Mutations in a minibinder designed against a GyrI-like domain

A tyrosine on a target helix lies at the center of this binding site, close to the edge of a β-sheet. The target is a GyrI-like small molecule binding domain-containing protein from Eubacteriales, and the binder is a 71-residue minibinder. All structures and binding outcomes here are computational predictions, and none comes from measurement.

Target sequence: MFNTFDKPEVYLGLEPEVRFSGQIPAGESTGVDVPGQLWKRYHMEKTSISAYININFEMGMSHTEDTAQGLFTYFAGGLVRNIPHKQQGDFVKRELPAGEYIVCRIEAESFEDLVTDALNQGGKYLFGTWLPHHNLTTEPFSAEKYYRDLKDMACMEIWVKPIPLEKKE

Starting binder sequence: EEEELEDLSVEELWARLQDAVEKVNNASSEDEPVERFIALIDEIEDALEERGEPEGRIRFGKGAAFYIIIR

The predicted pose of the binder on its target:
């Protein structure tokens, strides 16, 4: 019996209409540095939606919209506990849909250790070795989940939707 | 090593997996024989699966780990 992600998660967060340019490298798309302005804004503003989210669970989500130009969108938000009855300023809802995923879970003693070395090693293995070895690549979508409910460790996960590598594009 | 994978403890299998993954991650060119370590990774993962272990856990350094989960 496999662990299937059978319930979508809903996140409330920010996603500017402006597109970010450049390639999001594997293992470096943490959302901490590349779209860092968005995360700074989210952390400054998230207290206004604290009644609707669980502050311990955050997600950054990227989607490449134009591979030729390297344009992508980015979302930064928190896991919904209660769906708000009214529009909450500029905050939008995004889902991590149900379905099959390949997940790279990354753990370290601190957030600094997590995003400097552990993430790099995990991302290298996932994208450079594991996926190709299993004849897989991914849809142009990735999510980074951050877990802040742990006391003596930092944890994040990279979530990707696998597709066959040998299929024509 | 002289021991068969089926003779190793679960802890020893995970340690061997971590070593093989580090060698693959740190390979700098196609001249390095990374294919042997990829094949070894497959064998270790199969042995761990036969013992009911979660998929693909790799420890990296003291207090750090990553692992692949299929959901």
């Amino acid at each position: 019996m496999f662990n299937t992600f059978d319930k979508p998660e809903v996140y409330l967060g920010l996603e500017p209409e402006v597109r970010f340019s450049g390639q999001i490298p594997a293992g470096e798309s943490t959302g901490v540095d590349v779209p860092g302005q968005l995360w700074k804004r989210y952390h400054m503003e998230k207290t206004s939606i604290s009644a609707y989210i669980n502050i311990n669970f955050e997600m950054g989500m990227s989607h490449t919209e134009d591979t030729a130009q390297g344009l992508f969108t980015y979302f930064a938000g928190g896991l919904v506990r209660n769906i708000p009855h009214k529009q909450q300023g500029d905050f939008v809802k995004r889902e991590l849909p149900a379905g099959e995923y390949i997940v790279c879970r990354i753990e370290a003693e601190s957030f600094e250790d997590l995003v400097t070395d552990a993430l790099n090693q995990g991302g290298k293995y996932l994208f450079g070795t594991w996926l190709p070895h299993h004849n897989l690549t991914t849809e142009p979508f990735s999510a980074e989940k951050y877990y802040r409910d742990l006391k003596d460790m930092a944890c994040m996960e990279i979530w990707v939707k696998p597709i066959p590598l040998e299929k024509k594009e | 090593e002289e021991e068969e994978l089926e003779d190793l403890s679960v802890e020893e299998l995970w340690a061997r997996l971590q070593d093989a993954v580090e060698k693959v991650n740190n390979a700098s060119s196609e001249d390095e024989p990374v294919e042997r370590f990829i094949a070894l990774i497959d064998e270790i993962e199969d042995a761990l699966e036969e013992r009911g272990e979660p998929e693909g856990r790799i420890r990296f350094g003291k207090g750090a780990a990553f692992y692949i989960i299929i959901r």

The binder's second strand pairs with the target's sheet from Tyr101 to Glu107, while side chains from its helices and strands surround target Tyr125. Every mutation is in the binder, and each design is built on and compared with the current lead, initially the starting sequence.

The first design combines Phe60His, Phe66Met and Ile68Val. Phe60 rests against target Gln121, while Phe66 and Ile68 pack between the target's sheet and helix, both touching Cys104 and Tyr125. Predicted affinity falls. No reliable pose emerges, but trimming both central side chains may leave this hydrophobic groove underfilled.

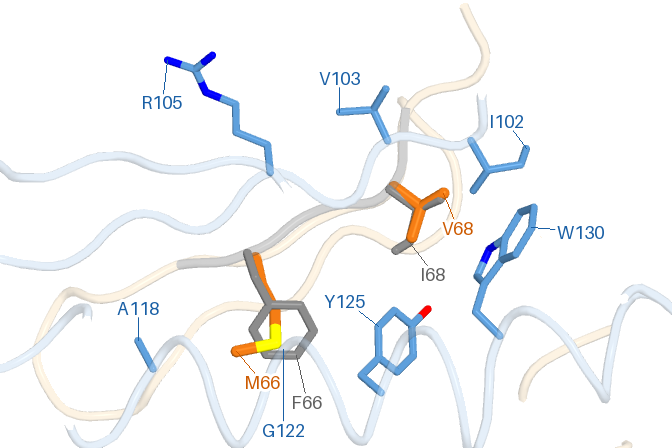
Phe66Met and Ile68Val with target residues including Gly122, Tyr125 and Trp130; old side chains are gray, new ones orange and target residues blue. Dashes in these pictures mark polar contacts in a single prediction; the text goes by what most predictions agree on, which may be fewer bonds.

Next come Ile68Arg and Ile69Leu. Ile68 also reaches target Leu126 and Trp130, and Ile69 pairs its backbone with target Val103 and leans on Arg105. Predicted binding is reduced, and the binder's placement is uncertain. A charged arginine probably suits the nonpolar surroundings of position 68 poorly.

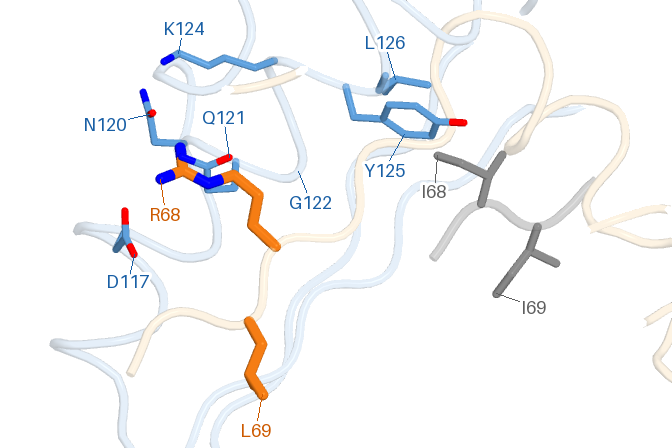
Ile68Arg and Ile69Leu laid onto the earlier design's pose, with target Gln121, Tyr125 and Leu126.

Phe60Lys and Tyr67Phe alter the ring on target Gln121 and a tyrosine that hydrogen-bonds to target Arg105 and Glu107. The pair is predicted to diminish binding. Phenylalanine lacks the tyrosine's hydroxyl, but without a trustworthy pose neither mutation can be singled out.

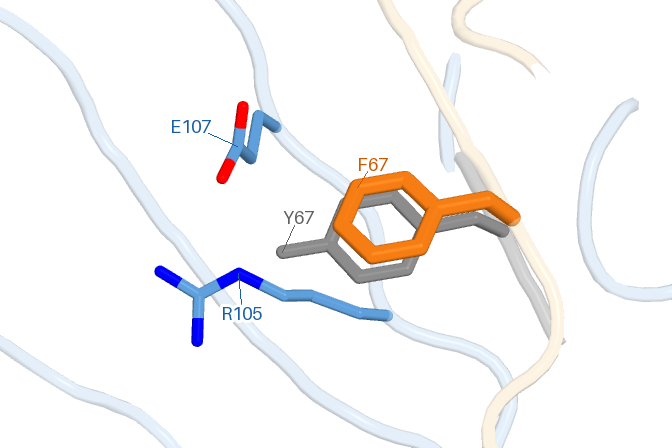
Tyr67Phe with target Arg105 and Glu107.

Val21Leu enlarges a helix residue touching target Tyr125, and Glu55Phe replaces a loop residue with no lasting target contact. Predicted affinity drops. The geometry is unresolved, though leucine could crowd the tyrosine.

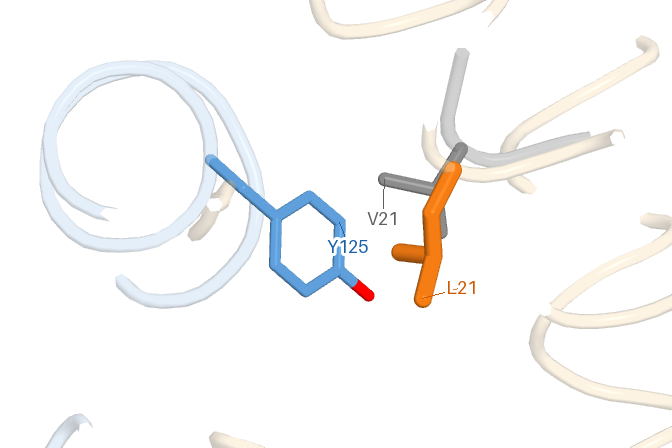
Val21Leu laid onto the earlier design's pose, with target Tyr125.

Arg57Asp, Phe66Tyr and Arg71Lys follow. Arg57 forms a salt bridge with target Glu107, Phe66 sits in the groove, and Arg71 lies on target Val103 and Trp159. This combination reduces predicted binding and yields no dependable pose. Aspartate would face a like charge, and tyrosine would bring a hydroxyl into tight packing, so either could contribute.

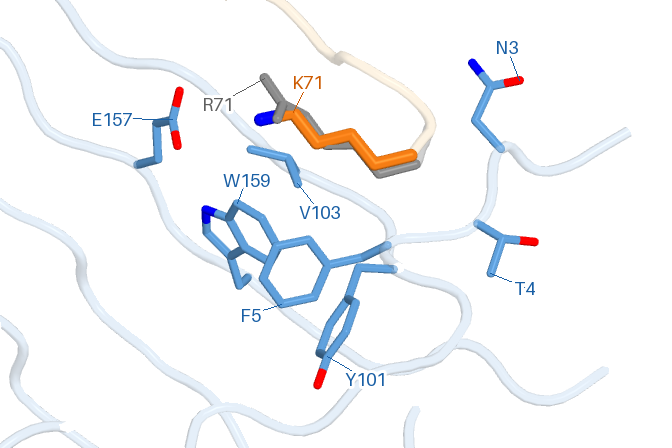
Arg71Lys with target Val103, Glu157 and Trp159.

Ala65Tyr, Tyr67Gln and Arg71Ala change strand residues whose backbones pair with target Glu107, Arg105 and Tyr101, respectively. Predicted binding is essentially unchanged, and the starting sequence remains the current lead. Backbone pairing can survive side-chain changes, although the pose is too uncertain to show that it does here.

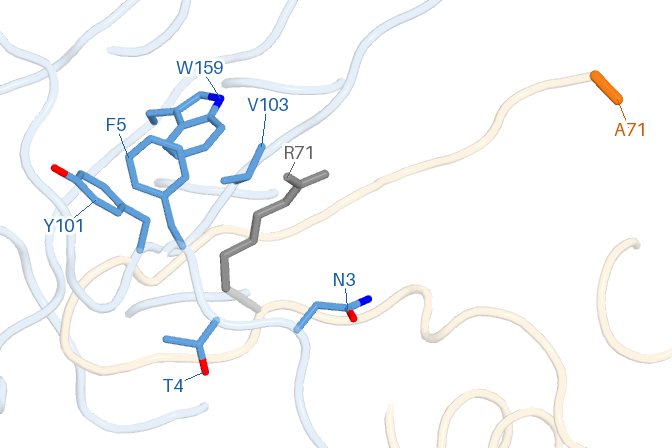
Arg71Ala laid onto the earlier design's pose, with target Tyr101, Val103 and Trp159.

Another design joins Asn25Asp, Phe60Leu and Tyr67His. Asn25 hydrogen-bonds to target Gln121 and touches Lys124 and Tyr125; Phe60 also meets Gln121, and Tyr67 bonds to target Arg105 and Glu107. Predicted affinity holds about level, so the mutations are not retained. Asp25 loses steady contact, Leu60 adds packing on target Ala118, and His67 keeps backbone pairing and packing with Arg105 but drops the side-chain hydrogen bonds. Gains and losses may cancel.

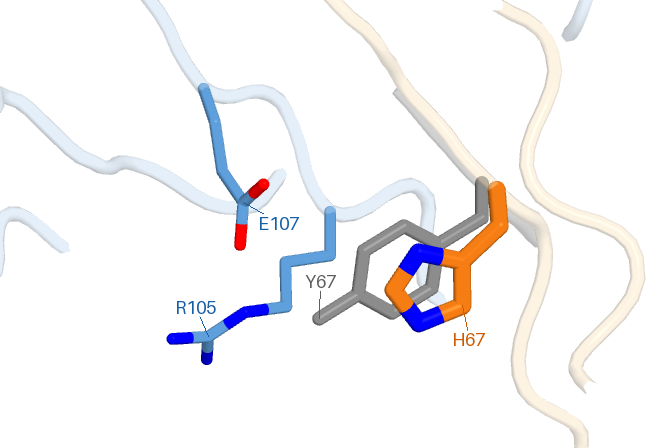
Tyr67His with target Arg105 and Glu107.

Arg57Lys, Phe60Trp and Phe66His revisit the salt bridge to target Glu107, the contact with Gln121 and the groove beside Tyr125. Together they are predicted to diminish binding. No convincing pose is found, but histidine is smaller and more polar than phenylalanine and may fill the groove less well.

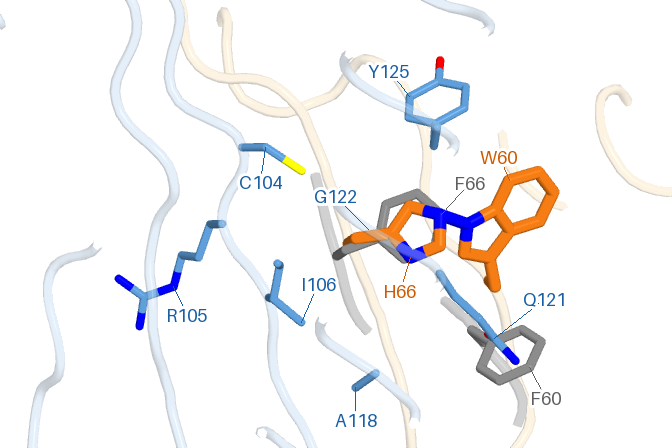
Phe66His and Phe60Trp with target Cys104, Ile106, Gln121 and Tyr125.

Glu55Leu, Ala65Gly and Ile69Val affect the noncontacting loop position and the backbone partners of target Glu107 and Val103. Predicted affinity falls, with the binding mode undetermined. Glycine may loosen the strand that pairs with the target.

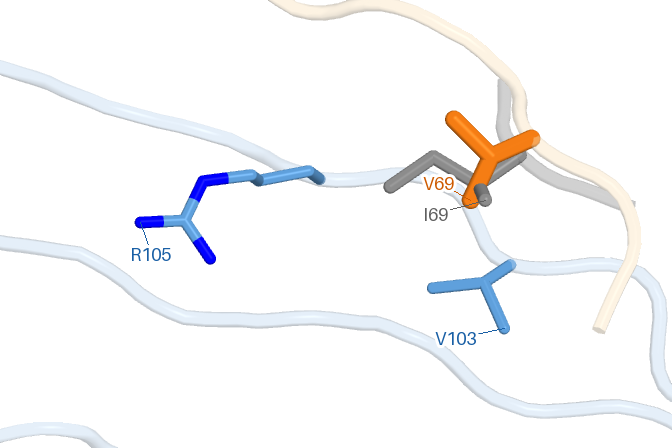
Ile69Val with target Val103 and Arg105.

Ile38Arg, Phe60Tyr and Ile69Glu come next. Ile38 packs against target Thr129 and His133, Phe60 against Gln121, and Ile69 against Arg105. Predicted binding is improved, and this design becomes the current lead. Arg38 hydrogen-bonds to target Thr129 and the Gly128 backbone, Tyr60 stays on Gln121, and Glu69 keeps only its backbone pairing. Binder Ile41 replaces Val24 against Thr129, and Arg71 gains a salt bridge to target Glu157. Polar contacts may suit this stretch of the target helix, though the three mutations share the credit.

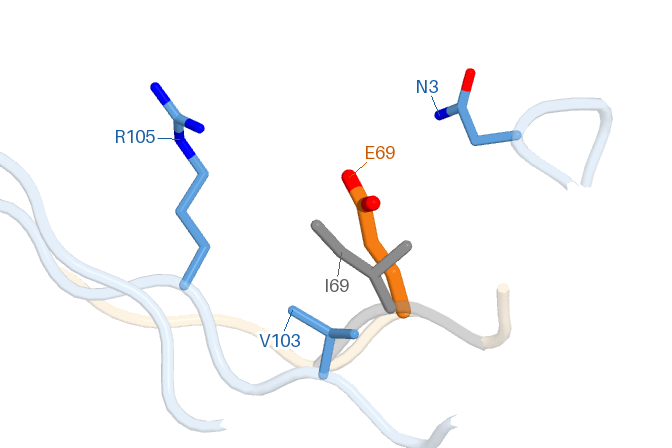
Ile69Glu with target Asn3, Val103 and Arg105.

Ile41Ala and Arg71Ile are then introduced. Ile41 touches target Thr129, while Arg71 lies on target Asn3, Val103 and Trp159, bridging to Glu157 but also approaching the like-charged Arg105. Predicted affinity rises sharply, and both mutations enter the current lead. Ile71 keeps the backbone bond to target Tyr101 and packs on Thr4, Phe5, Val103 and Trp159. Ala41 only grazes Thr129, Arg38 loses its hydrogen bonds, and binder Ile70 reaches target Trp130. A branched hydrophobic residue plausibly fits the patch around position 71 better and relieves repulsion, but its effect is not separated from that of Ala41.

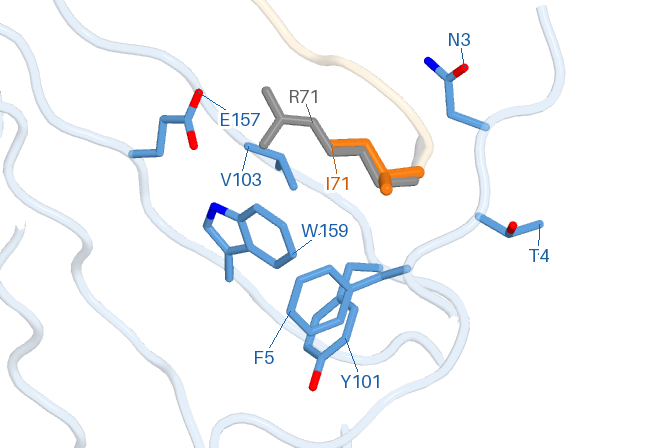
Arg71Ile with target Thr4, Phe5, Val103, Glu157 and Trp159.

Asp42Met, Glu55Val and Ala64Met replace a hydrogen-bond partner of target His133, the noncontacting loop glutamate and a small residue against target Ala108. Predicted binding is greatly reduced, and no pose is well supported. Losing the polar contact or adding bulk beside Ala108 could be responsible.

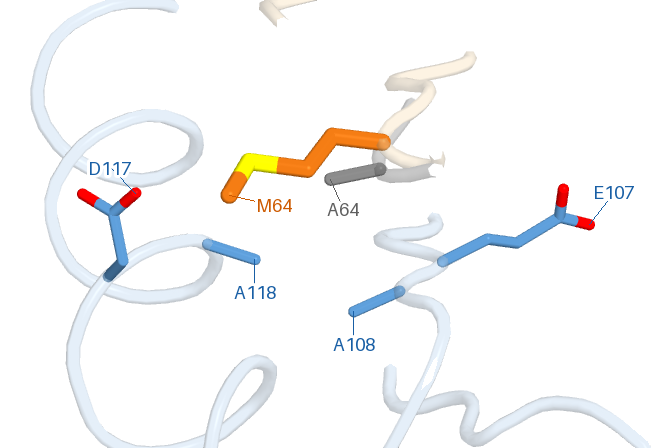
Ala64Met with target Glu107, Ala108, Asp117 and Ala118.

The following design carries Ala27Leu, Glu45Asp and Tyr60Val. Ala27 has no stable target contact. In the current lead, Glu45 hydrogen-bonds to target Tyr125 and touches His133, and Tyr60 hydrogen-bonds to target Asp117 and touches Gln121. The set is predicted to boost binding and becomes the current lead. Leu27 remains out of contact, Asp45 bonds to target His134, and Val60 packs on target Ala118 and Gln121. Arg38 regains its bond to target Thr129, Asp42 now bonds to His133 through its backbone, and Ile70 leaves Trp130. The shorter side chains may let the binder settle more comfortably along the target helix.

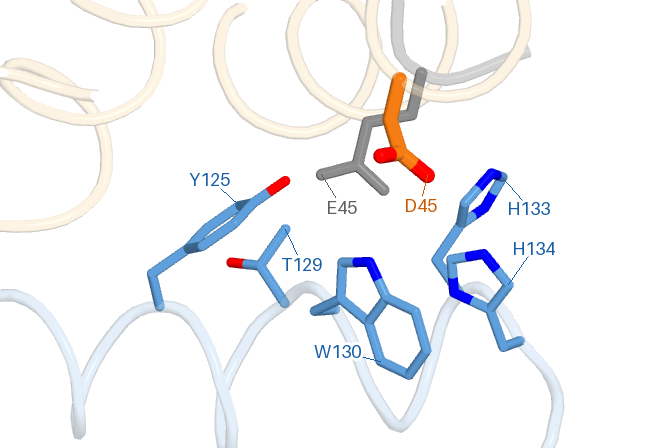
Glu45Asp with target Tyr125, His133 and His134.

Asp42Met is paired with Ile70Val. Asp42 lies against target His133, and Ile70 against target Glu100 and Ile102. Predicted affinity falls steeply. Met42 spreads over target Tyr125, Thr129 and His133 without the hydrogen bond, while Val70 trades Glu100 for Trp130. The added nonpolar contact apparently fails to compensate for what is lost.

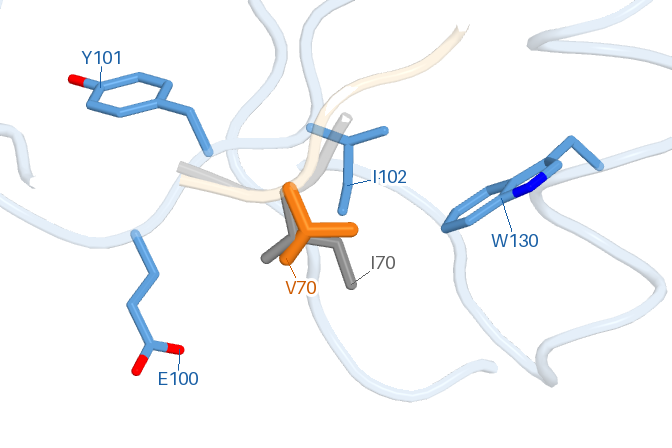
Ile70Val with target Glu100, Ile102 and Trp130.

Glu6Arg and Leu40Ala, at positions that do not engage the target, accompany Asp42Met at the His133 contact. The design is predicted to diminish binding severely. Arg6 and Ala40 make no steady contacts, Met42 packs as before, and the binder loses the bond from Asp45 to target His134 and the contact of Ile70 with Glu100. Asp42Met is common to three large predicted losses, suggesting that methionine disturbs the fit beside the histidines, though it is never tested alone.

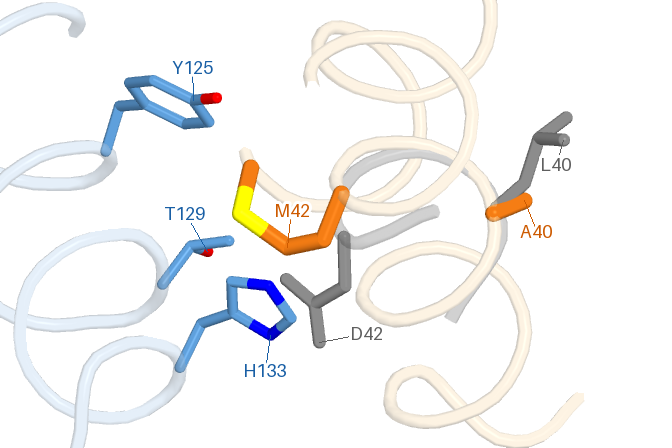
Asp42Met and Leu40Ala with target Tyr125, Thr129 and His133.

Glu22Val, Gly56Leu and Ala64Met change two residues without persistent target contacts and the alanine against target Ala108. Predicted binding is much reduced. Val22 stays clear of the target, Leu56 reaches target Tyr125, and Met64 extends to target Asp117 and Ala118. Binder Val24 and Tyr67 gain contacts, but Arg57 loses its salt bridge to target Glu107 and Asn26 its hydrogen bond to Gln121. The larger side chains may displace the binder, or losing glycine may strain its loop.

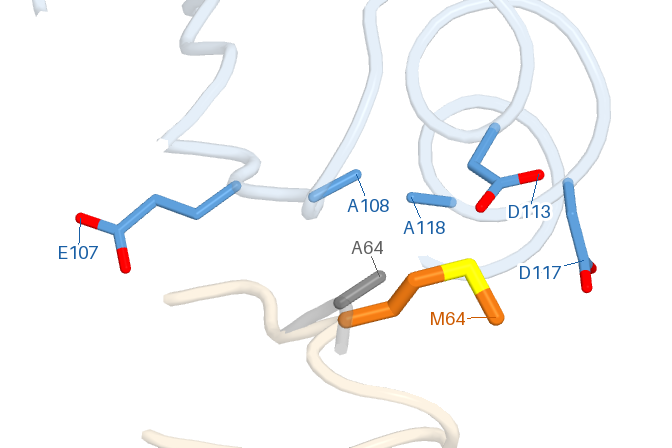
Ala64Met with target Glu107, Ala108, Asp117 and Ala118.

The best design overall is the lead established by Ala27Leu, Glu45Asp and Tyr60Val, which also carries Ile38Arg, Ile41Ala, Ile69Glu and Arg71Ile. Its interface is modelled with confidence, and its predicted binding is greatly improved over the start.

Final binder sequence: EEEELEDLSVEELWARLQDAVEKVNNLSSEDEPVERFRALADEIDDALEERGEPEGRIRVGKGAAFYIEII

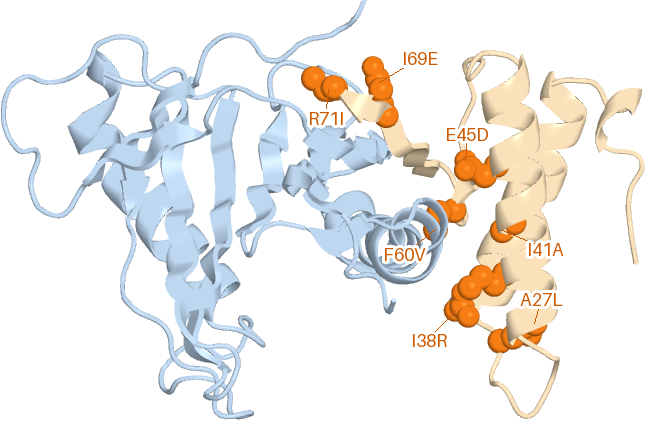
The final complex, with the target pale blue, the binder pale orange and side chains that differ from the start as orange spheres.

The predictions favor a binder strand paired along the target's sheet from Tyr101 to Glu109, with Phe66 and Ile68 filling the hydrophobic groove and binder Val21 and Ile58 flanking target Tyr125. Position 71 appears to prefer a branched hydrophobic side chain against target Phe5, Val103 and Trp159. Position 60 accepts several residues, with valine on target Ala118 and Gln121 in the best design. Around this core, the models favor polar partners: binder Asn25 and Asn26 for target Gln121, Arg38 for Thr129, Arg57 for Glu107, and the acidic residues at 42, 45, 46 and 49 for His133 and His134. Because mutations always come in groups, individual preferences remain inferences. With that caveat, the predictions argue against smaller or more polar residues at 66 and 68, replacing Arg57, hydrophobic residues at 55, and methionine at 42 or 64.